User: A lysine on one helix of the target meets both backbone and acidic side chains of a nanobody. The target is a bacterial carboxymuconolactone decarboxylase-like domain-containing protein.

Target sequence: MKDYFDNMDVIEENLKYFTTNHEEVYKAYERYGKLVHESGPLDQKICWLIKIALSTASQYPFALRTHILKALKSGCSKEEIEHAIMLVAPTAGFPKTMEGILILRKVMEEVG

Starting nanobody: EVQLVESGGGLVQAGGSLRLSCVASGIGALLYDAAWYRQPPGNERDWVATIRLKKPTYADSVKGRFTVSRDNAKNTLYLQMNSLEPEDTATYYCWDLIDPIWGQGTLVTVSS

Backbone model:
Amino acid sequence: MKDYFDNMDVIEENLKYFTTNHEEVYKAYERYGKLVHESGPLDQKICWLIKIALSTASQYPFALRTHILKALKSGCSKEEIEHAIMLVAPTAGFPKTMEGILILRKVMEEVG
Amino acid sequence: EVQLVESGGGLVQAGGSLRLSCVASGIGALLYDAAWYRQPPGNERDWVATIRLKKPTYADSVKGRFTVSRDNAKNTLYLQMNSLEPEDTATYYCWDLIDPIWGQGTLVTVSS
Repeated sequence: MKDYFDNMDVIEENLKYFTTNHEEVYKAYERYGKLVHESGPLDQKICWLIKIALSTASQYPFALRTHILKALKSGCSKEEIEHAIMLVAPTAGFPKTMEGILILRKVMEEVG
Repeated sequence: EVQLVESGGGLVQAGGSLRLSCVASGIGALLYDAAWYRQPPGNERDWVATIRLKKPTYADSVKGRFTVSRDNAKNTLYLQMNSLEPEDTATYYCWDLIDPIWGQGTLVTVSS
């Protein structure tokens, strides 16, 4: 089975590099993301479910994994997350949805 | 929002052991992916160990001596440090990889 996350140690090191060497840019990036989430009436659960669908459709496995974990931290259930992923299929295609379901299943096996 | 508080540091003789704790608090204080870093006196912050869900990884300098673990019920990350050497002297920080924030640090001093 393909391991979508073989490069996580490299990604962590790169994040540390960026947050250390471009701290103010990183703070502005995080501030911007927070303001976008807070800019309208959608609660945090719904915001993360939308971003899960976007990262599924964009085929960004690292972003999808992070968005799933953020959704779980916000109180989303596995069933809510799975539904958001399934909604991708009619719009962006079944193969992307199947990749998203696989990633969700891998994350859920390891969360417990 | 999420806050990280490290504890358990102190003075220990070479060959001794310490266990560090990092308690996460606040809304969404679940440490799914988290890391320990250390900053030796006068040096940059170096990676020590990461736990991604259930999968730990370690810097070569600490493999076999340090163990990272997590207690989800207590939102606490642990670092068990055995066979301590004077070179392990540093301020130890925990880092939430999902909500990228740092704790305040806890000082570990290993005397010869």

How do they fit together?

Advisor: All structures and binding effects here are inferred by computation, not measured. That lysine, target K73, hydrogen-bonds to the backbone of binder G28 and L30 in CDR1 and forms salt bridges with binder D96 and D99 in CDR3. In CDR2, binder R52 pairs with target E12, while binder L53 rests against target V107, E110 and V111. Each mutant is compared with the reference, the best design so far.

User: What do K55H and P100K do? Binder K55 has no stable partner, and P100 lies against target Y26.

Advisor: Predicted binding is much stronger, and this mutant becomes the reference. H55 touches and hydrogen-bonds to target E110, and K100 hydrogen-bonds to target Y26. Binder N72 also reaches the backbone of target V111, while binder Y37 and R45 lose their contacts. The new polar bonds may outweigh those losses, but neither change can be credited alone.

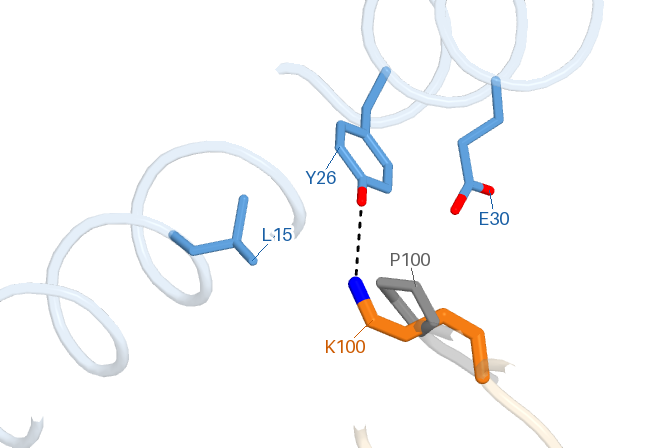
P100K near target L15, Y26 and E30, with the old side chain gray, the new one orange and target residues blue. The close-ups each come from a single predicted structure, whose polar contacts are dashed; the discussion ignores those that don't recur across predictions.

User: How about L30Q with D96Y? L30 meets target K73 through backbone and side chain, and D96 pairs with its charge.

Advisor: The calculation disfavors this mutant. Q30 keeps only the backbone bond, while Y96 touches and hydrogen-bonds to target K73. A neutral ring probably replaces the salt bridge poorly.

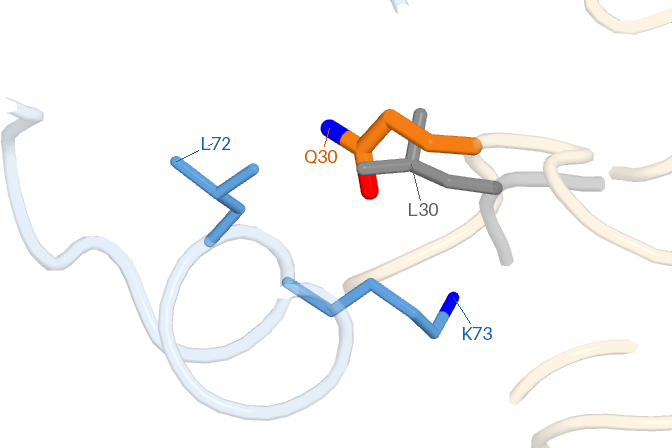
L30Q beside target L72 and K73.

User: And G28W with L30W? In the reference, G28 only grazes target K73, which L30 leans on.

Advisor: Predicted binding is about the same, so the reference stays. W28 spreads over target K73, S74 and G75, and W30 keeps the backbone bond. Added packing here and elsewhere may be offset by losses, including binder K100's bond to target Y26.

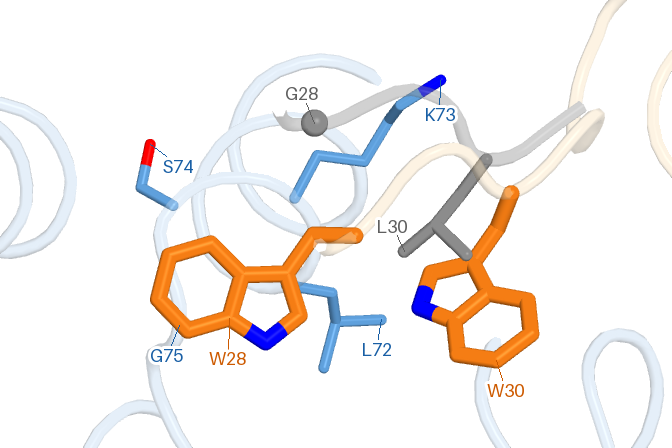
G28W and L30W with target L72, K73, S74 and G75.

User: L53 nestles among target R65, L69, E110 and V111, and T57 touches target D9. What follows from L53V and T57E?

Advisor: Much weaker predicted binding. V53 reaches only target E110, which binder H55 releases, and E57 sits close to target D9 and E12. Lost packing and repulsion between acids are both plausible causes.

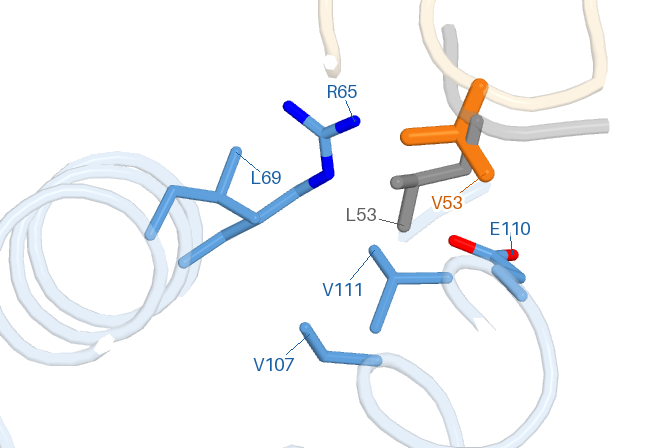
L53V among target R65, L69, V107, E110 and V111.

User: What of R52Y and L97K? R52 bonds to the backbone of target M8 and pairs with target D9 and E12; L97 also touches E12.

Advisor: This pair is strongly disfavored by the calculation. Y52 lies against target F5, M8, R65 and L69, and K97 pairs with target E12, but binder D33 loses its salt bridge to target R65. The ring may disturb that pairing while giving up arginine's polar contacts.

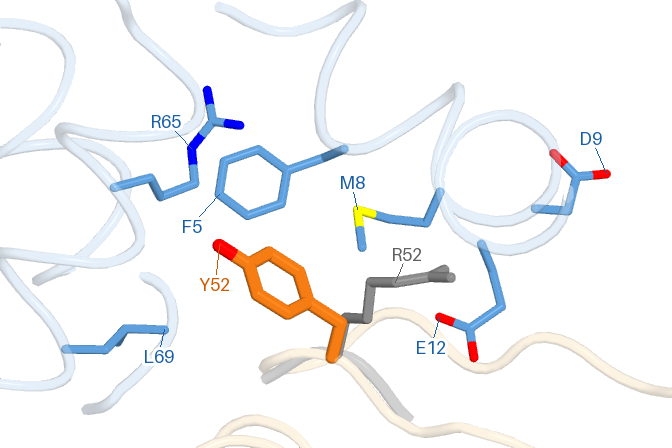
R52Y with target F5, M8, D9, E12, R65 and L69.

User: Suppose the changes are L30S and D99N, where L30 rests on target K73 and D99 forms a salt bridge with it?

Advisor: Binding is predicted to be far weaker. S30 retains the backbone bond, but N99 hardly reaches target K73. Since W30 sheds the same leucine packing with no net cost, the missing charge is the likelier cause.

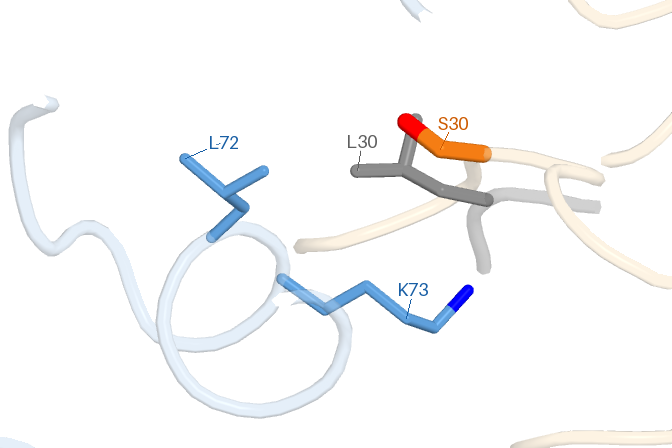
L30S next to target L72 and K73.

User: D33 pairs with target R65, and R52 with target D9 and E12. How do D33S and R52H fare?

Advisor: The calculation disfavors them heavily. It cannot place the binder reliably, so new contacts are unknown. Removing charged partners for both the basic and the acidic target residues may be too costly.

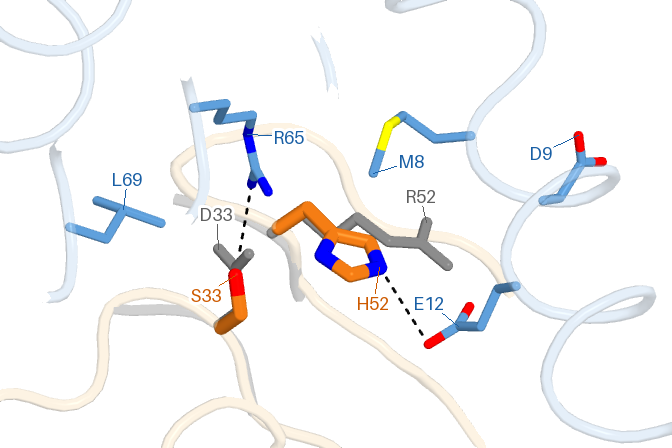
R52H and D33S with target M8, D9, E12, R65 and L69.

User: What about R52S, at that same arginine, with I98L? I98 touches target L69, K70 and K73, and its backbone bonds to K70.

Advisor: Predicted binding is essentially unchanged, and the reference stands. S52 hydrogen-bonds to target E12, and L98 reproduces isoleucine's contacts. Arginine thus appears replaceable here, perhaps because serine still engages E12, though L98 could be masking a loss.

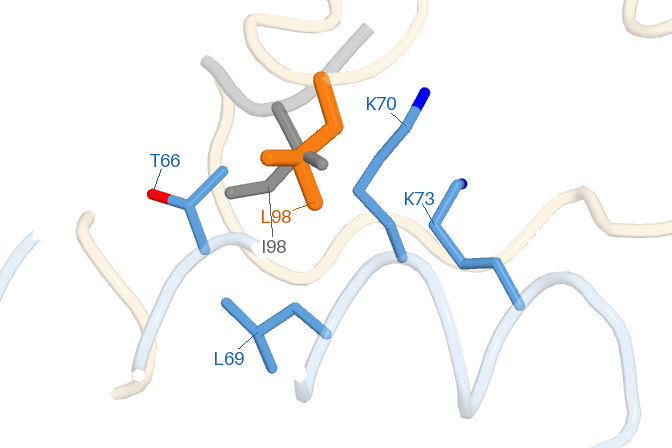
I98L against target T66, L69, K70 and K73.

User: And L53G with D99E? L53 spans target R65, L69, E110 and V111, while D99 pairs with target K73.

Advisor: Predicted binding is far weaker, and no dependable arrangement of the complex emerges. Glutamate keeps the charge whereas glycine removes a whole side chain, which suggests lost packing, although the longer acid may also fit badly.

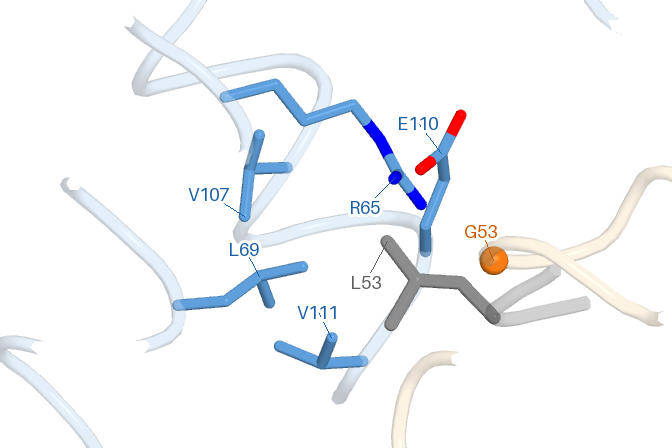
L53G with target R65, L69, V107, E110 and V111.

User: R52 engages target M8, D9 and E12, and K100 bonds to target Y26. What happens with R52K and K100T?

Advisor: The mutant is disfavored by the calculation. K52 still touches target M8 and pairs with E12, but lacks the backbone bond and the D9 bridge. T100 merely brushes target E30. Either change could matter, though the R52S mutant tolerates similar losses, so contacts explain this only partly.

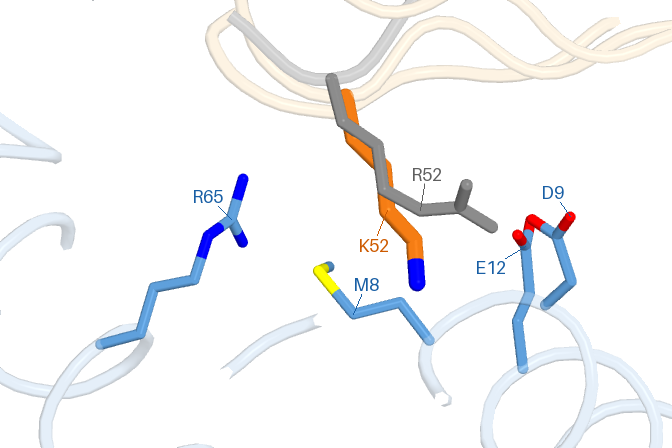
R52K near target M8, D9, E12 and R65.

User: How does K54R do alongside D99N? K54 lies against target E110, and D99 bridges to target K73.

Advisor: Computed binding is much weaker. R54 adds a bond to the backbone of target E110, but N99 scarcely meets target K73, and binder I98 loses its bond to target K70. Both D99N mutants fare badly, which points to the charge at 99 without isolating it.

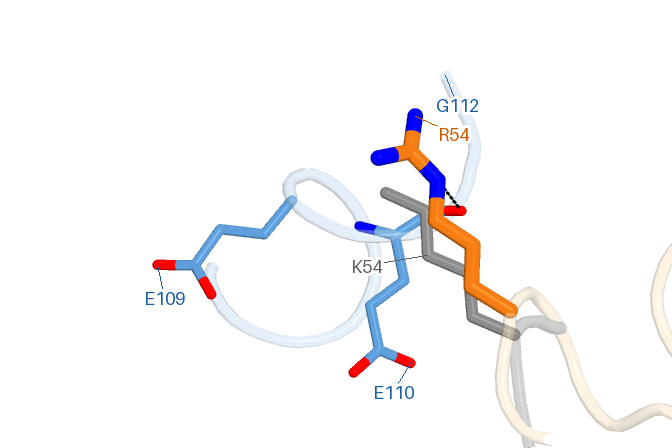
K54R beside target E109, E110 and G112.

User: R52 and L97 both contact target E12, with R52 also reaching M8 and D9. What do R52G and L97P give?

Advisor: A mutant the calculation strongly disfavors, with no trustworthy placement on the target. Glycine has no side chain to offer target E12, and proline may distort CDR3, but there are no contacts to confirm either idea.

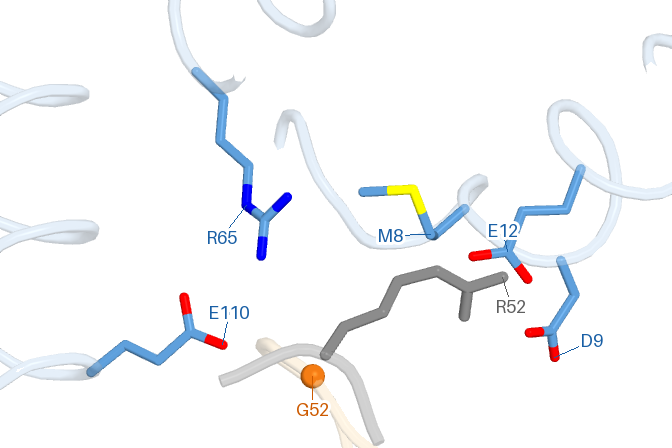
R52G with target M8, D9, E12, R65 and E110.

User: What about G28N and L53M? G28 skims target K73, and L53 sits between target R65, L69, E110 and V111.

Advisor: Predicted binding comes out far weaker. N28 touches target K73. M53 contacts target R65, V107 and E110 but leaves L69 and V111, and binder H55 loses target E110. Leucine's branched shape may matter as well as its hydrophobicity.

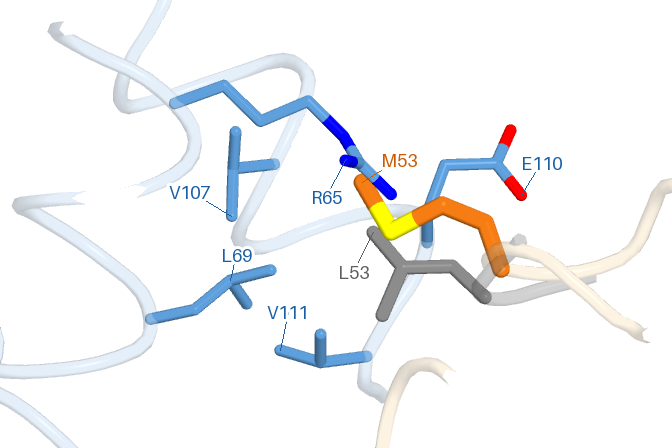
L53M among target R65, L69, V107, E110 and V111.

User: Y32 covers target L69, L72, K73 and V111, and L97 touches target E12. How do Y32I and L97Y compare?

Advisor: They give weaker predicted binding. Y97 hydrogen-bonds to target E12, but I32 reaches only target V111, and binder H55 parts from target E110. The broad ring at 32 probably covers this largely nonpolar patch better.

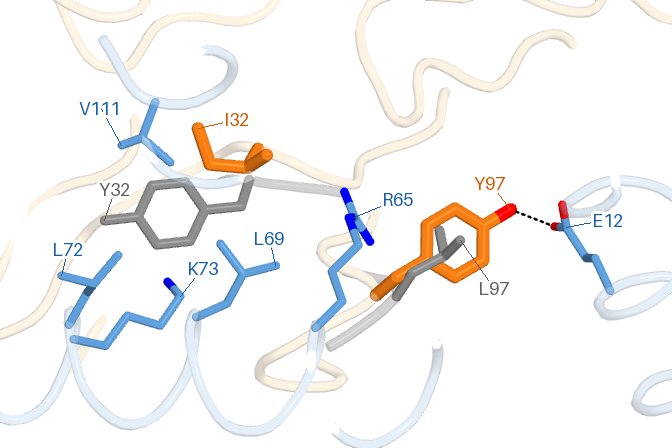
Y32I and L97Y with target E12, L69, L72, K73 and V111.

User: And L53Q with H55N? Both old residues touch target E110, H55 with a hydrogen bond, and L53 also meets target R65, L69 and V111.

Advisor: The calculation disfavors this mutant by a wide margin. Q53 touches target F5, R65 and E110, missing L69 and V111, and N55 finds no lasting partner. An amide seems a poor match for the nonpolar surface leucine covers, and the lost histidine bond may add to the cost.

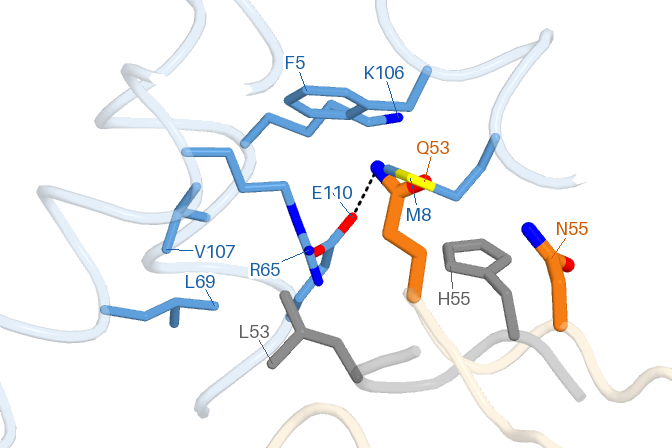
L53Q and H55N near target F5, R65, L69, V107 and E110.

User: What comes of L30P with I98L? L30 touches and bonds to target K73, and I98 lies along target L69, K70 and K73.

Advisor: Predicted binding is stronger, and both changes enter the reference. P30 keeps the backbone bond to target K73, and L98 keeps isoleucine's partners, so contacts do not explain the gain. Proline may stiffen CDR1 in a suitable shape, or leucine may fit more snugly.

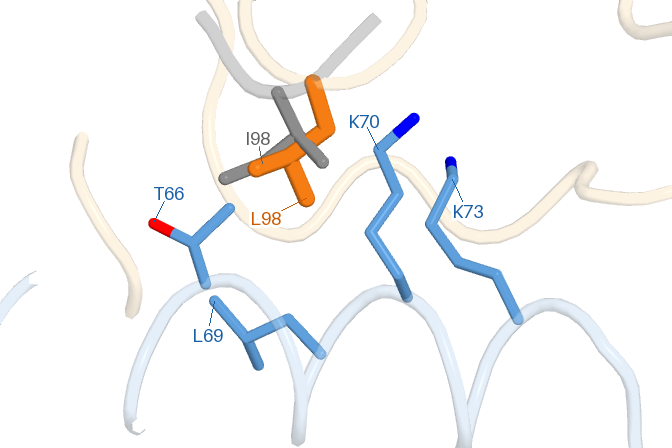
I98L alongside target T66, L69, K70 and K73.

User: How about A34V and T57K? A34 has no regular target contact, and T57 now only grazes target D9.

Advisor: The calculation favors this mutant, making it the reference. K57 forms a salt bridge with target D9, while V34 still lacks a steady partner. A little packing is lost at target V107 and K70. Charge matching is a likely reason, consistent with the poor result of the T57E mutant, though V34 could contribute indirectly.

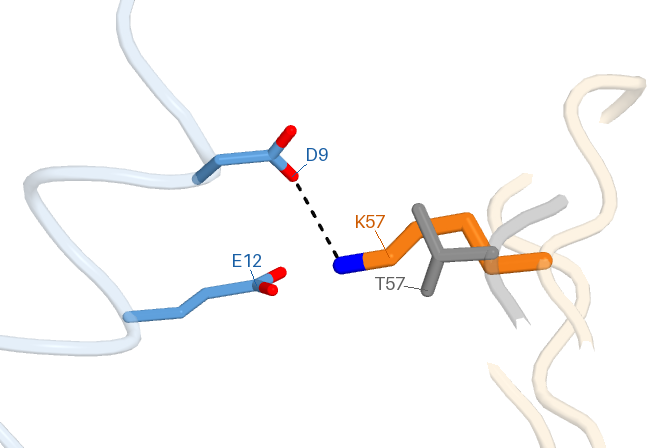
T57K near target D9 and E12.

User: Which design is best overall?

Advisor: The current reference, carrying L30P, A34V, K55H, T57K, I98L and P100K. Its predicted binding is much stronger than the starting nanobody's, and its interface is modelled with confidence. In this complex, binder K100 pairs with target E30, and binder D99 with target K70 and K73.

Final sequence: EVQLVESGGGLVQAGGSLRLSCVASGIGAPLYDVAWYRQPPGNERDWVATIRLKHPKYADSVKGRFTVSRDNAKNTLYLQMNSLEPEDTATYYCWDLLDKIWGQGTLVTVSS

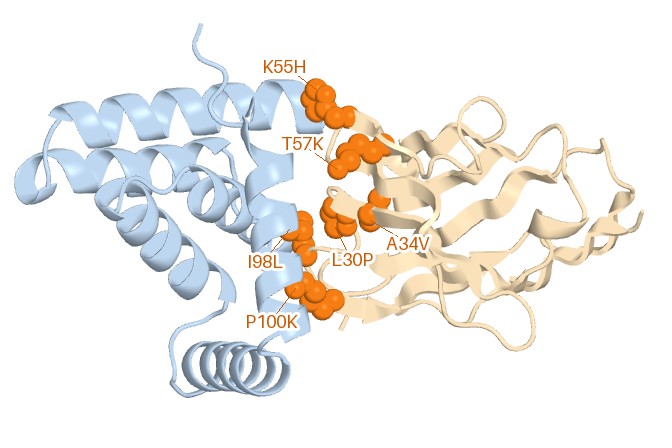
The whole final complex, with the target pale blue, the binder pale orange and side chains that differ from the start as orange spheres.

User: What does this target want from a binder?

Advisor: The predictions favor matched charges around a closely fitted nonpolar patch, although paired changes leave individual contributions uncertain. Aspartates at binder 96 and 99 meet target K73, which also bonds to the CDR1 backbone, and binder D33 meets target R65. Basic residues at binder 52, 57 and 100 face target E12, D9 and E30 respectively, while binder H55 hydrogen-bonds to target E110. Serine is tolerated at 52 alongside L98.

For packing, the predictions favor tyrosine at binder 32 and leucine at 53 over target L69 and V111, plus proline at 30 together with leucine at 98. They disfavor mutants that neutralize binder D33, D96 or D99, place an acid at 57, or replace L53, even with another hydrophobic residue. Extra bulk at binder 28 and 30 brings no predicted gain.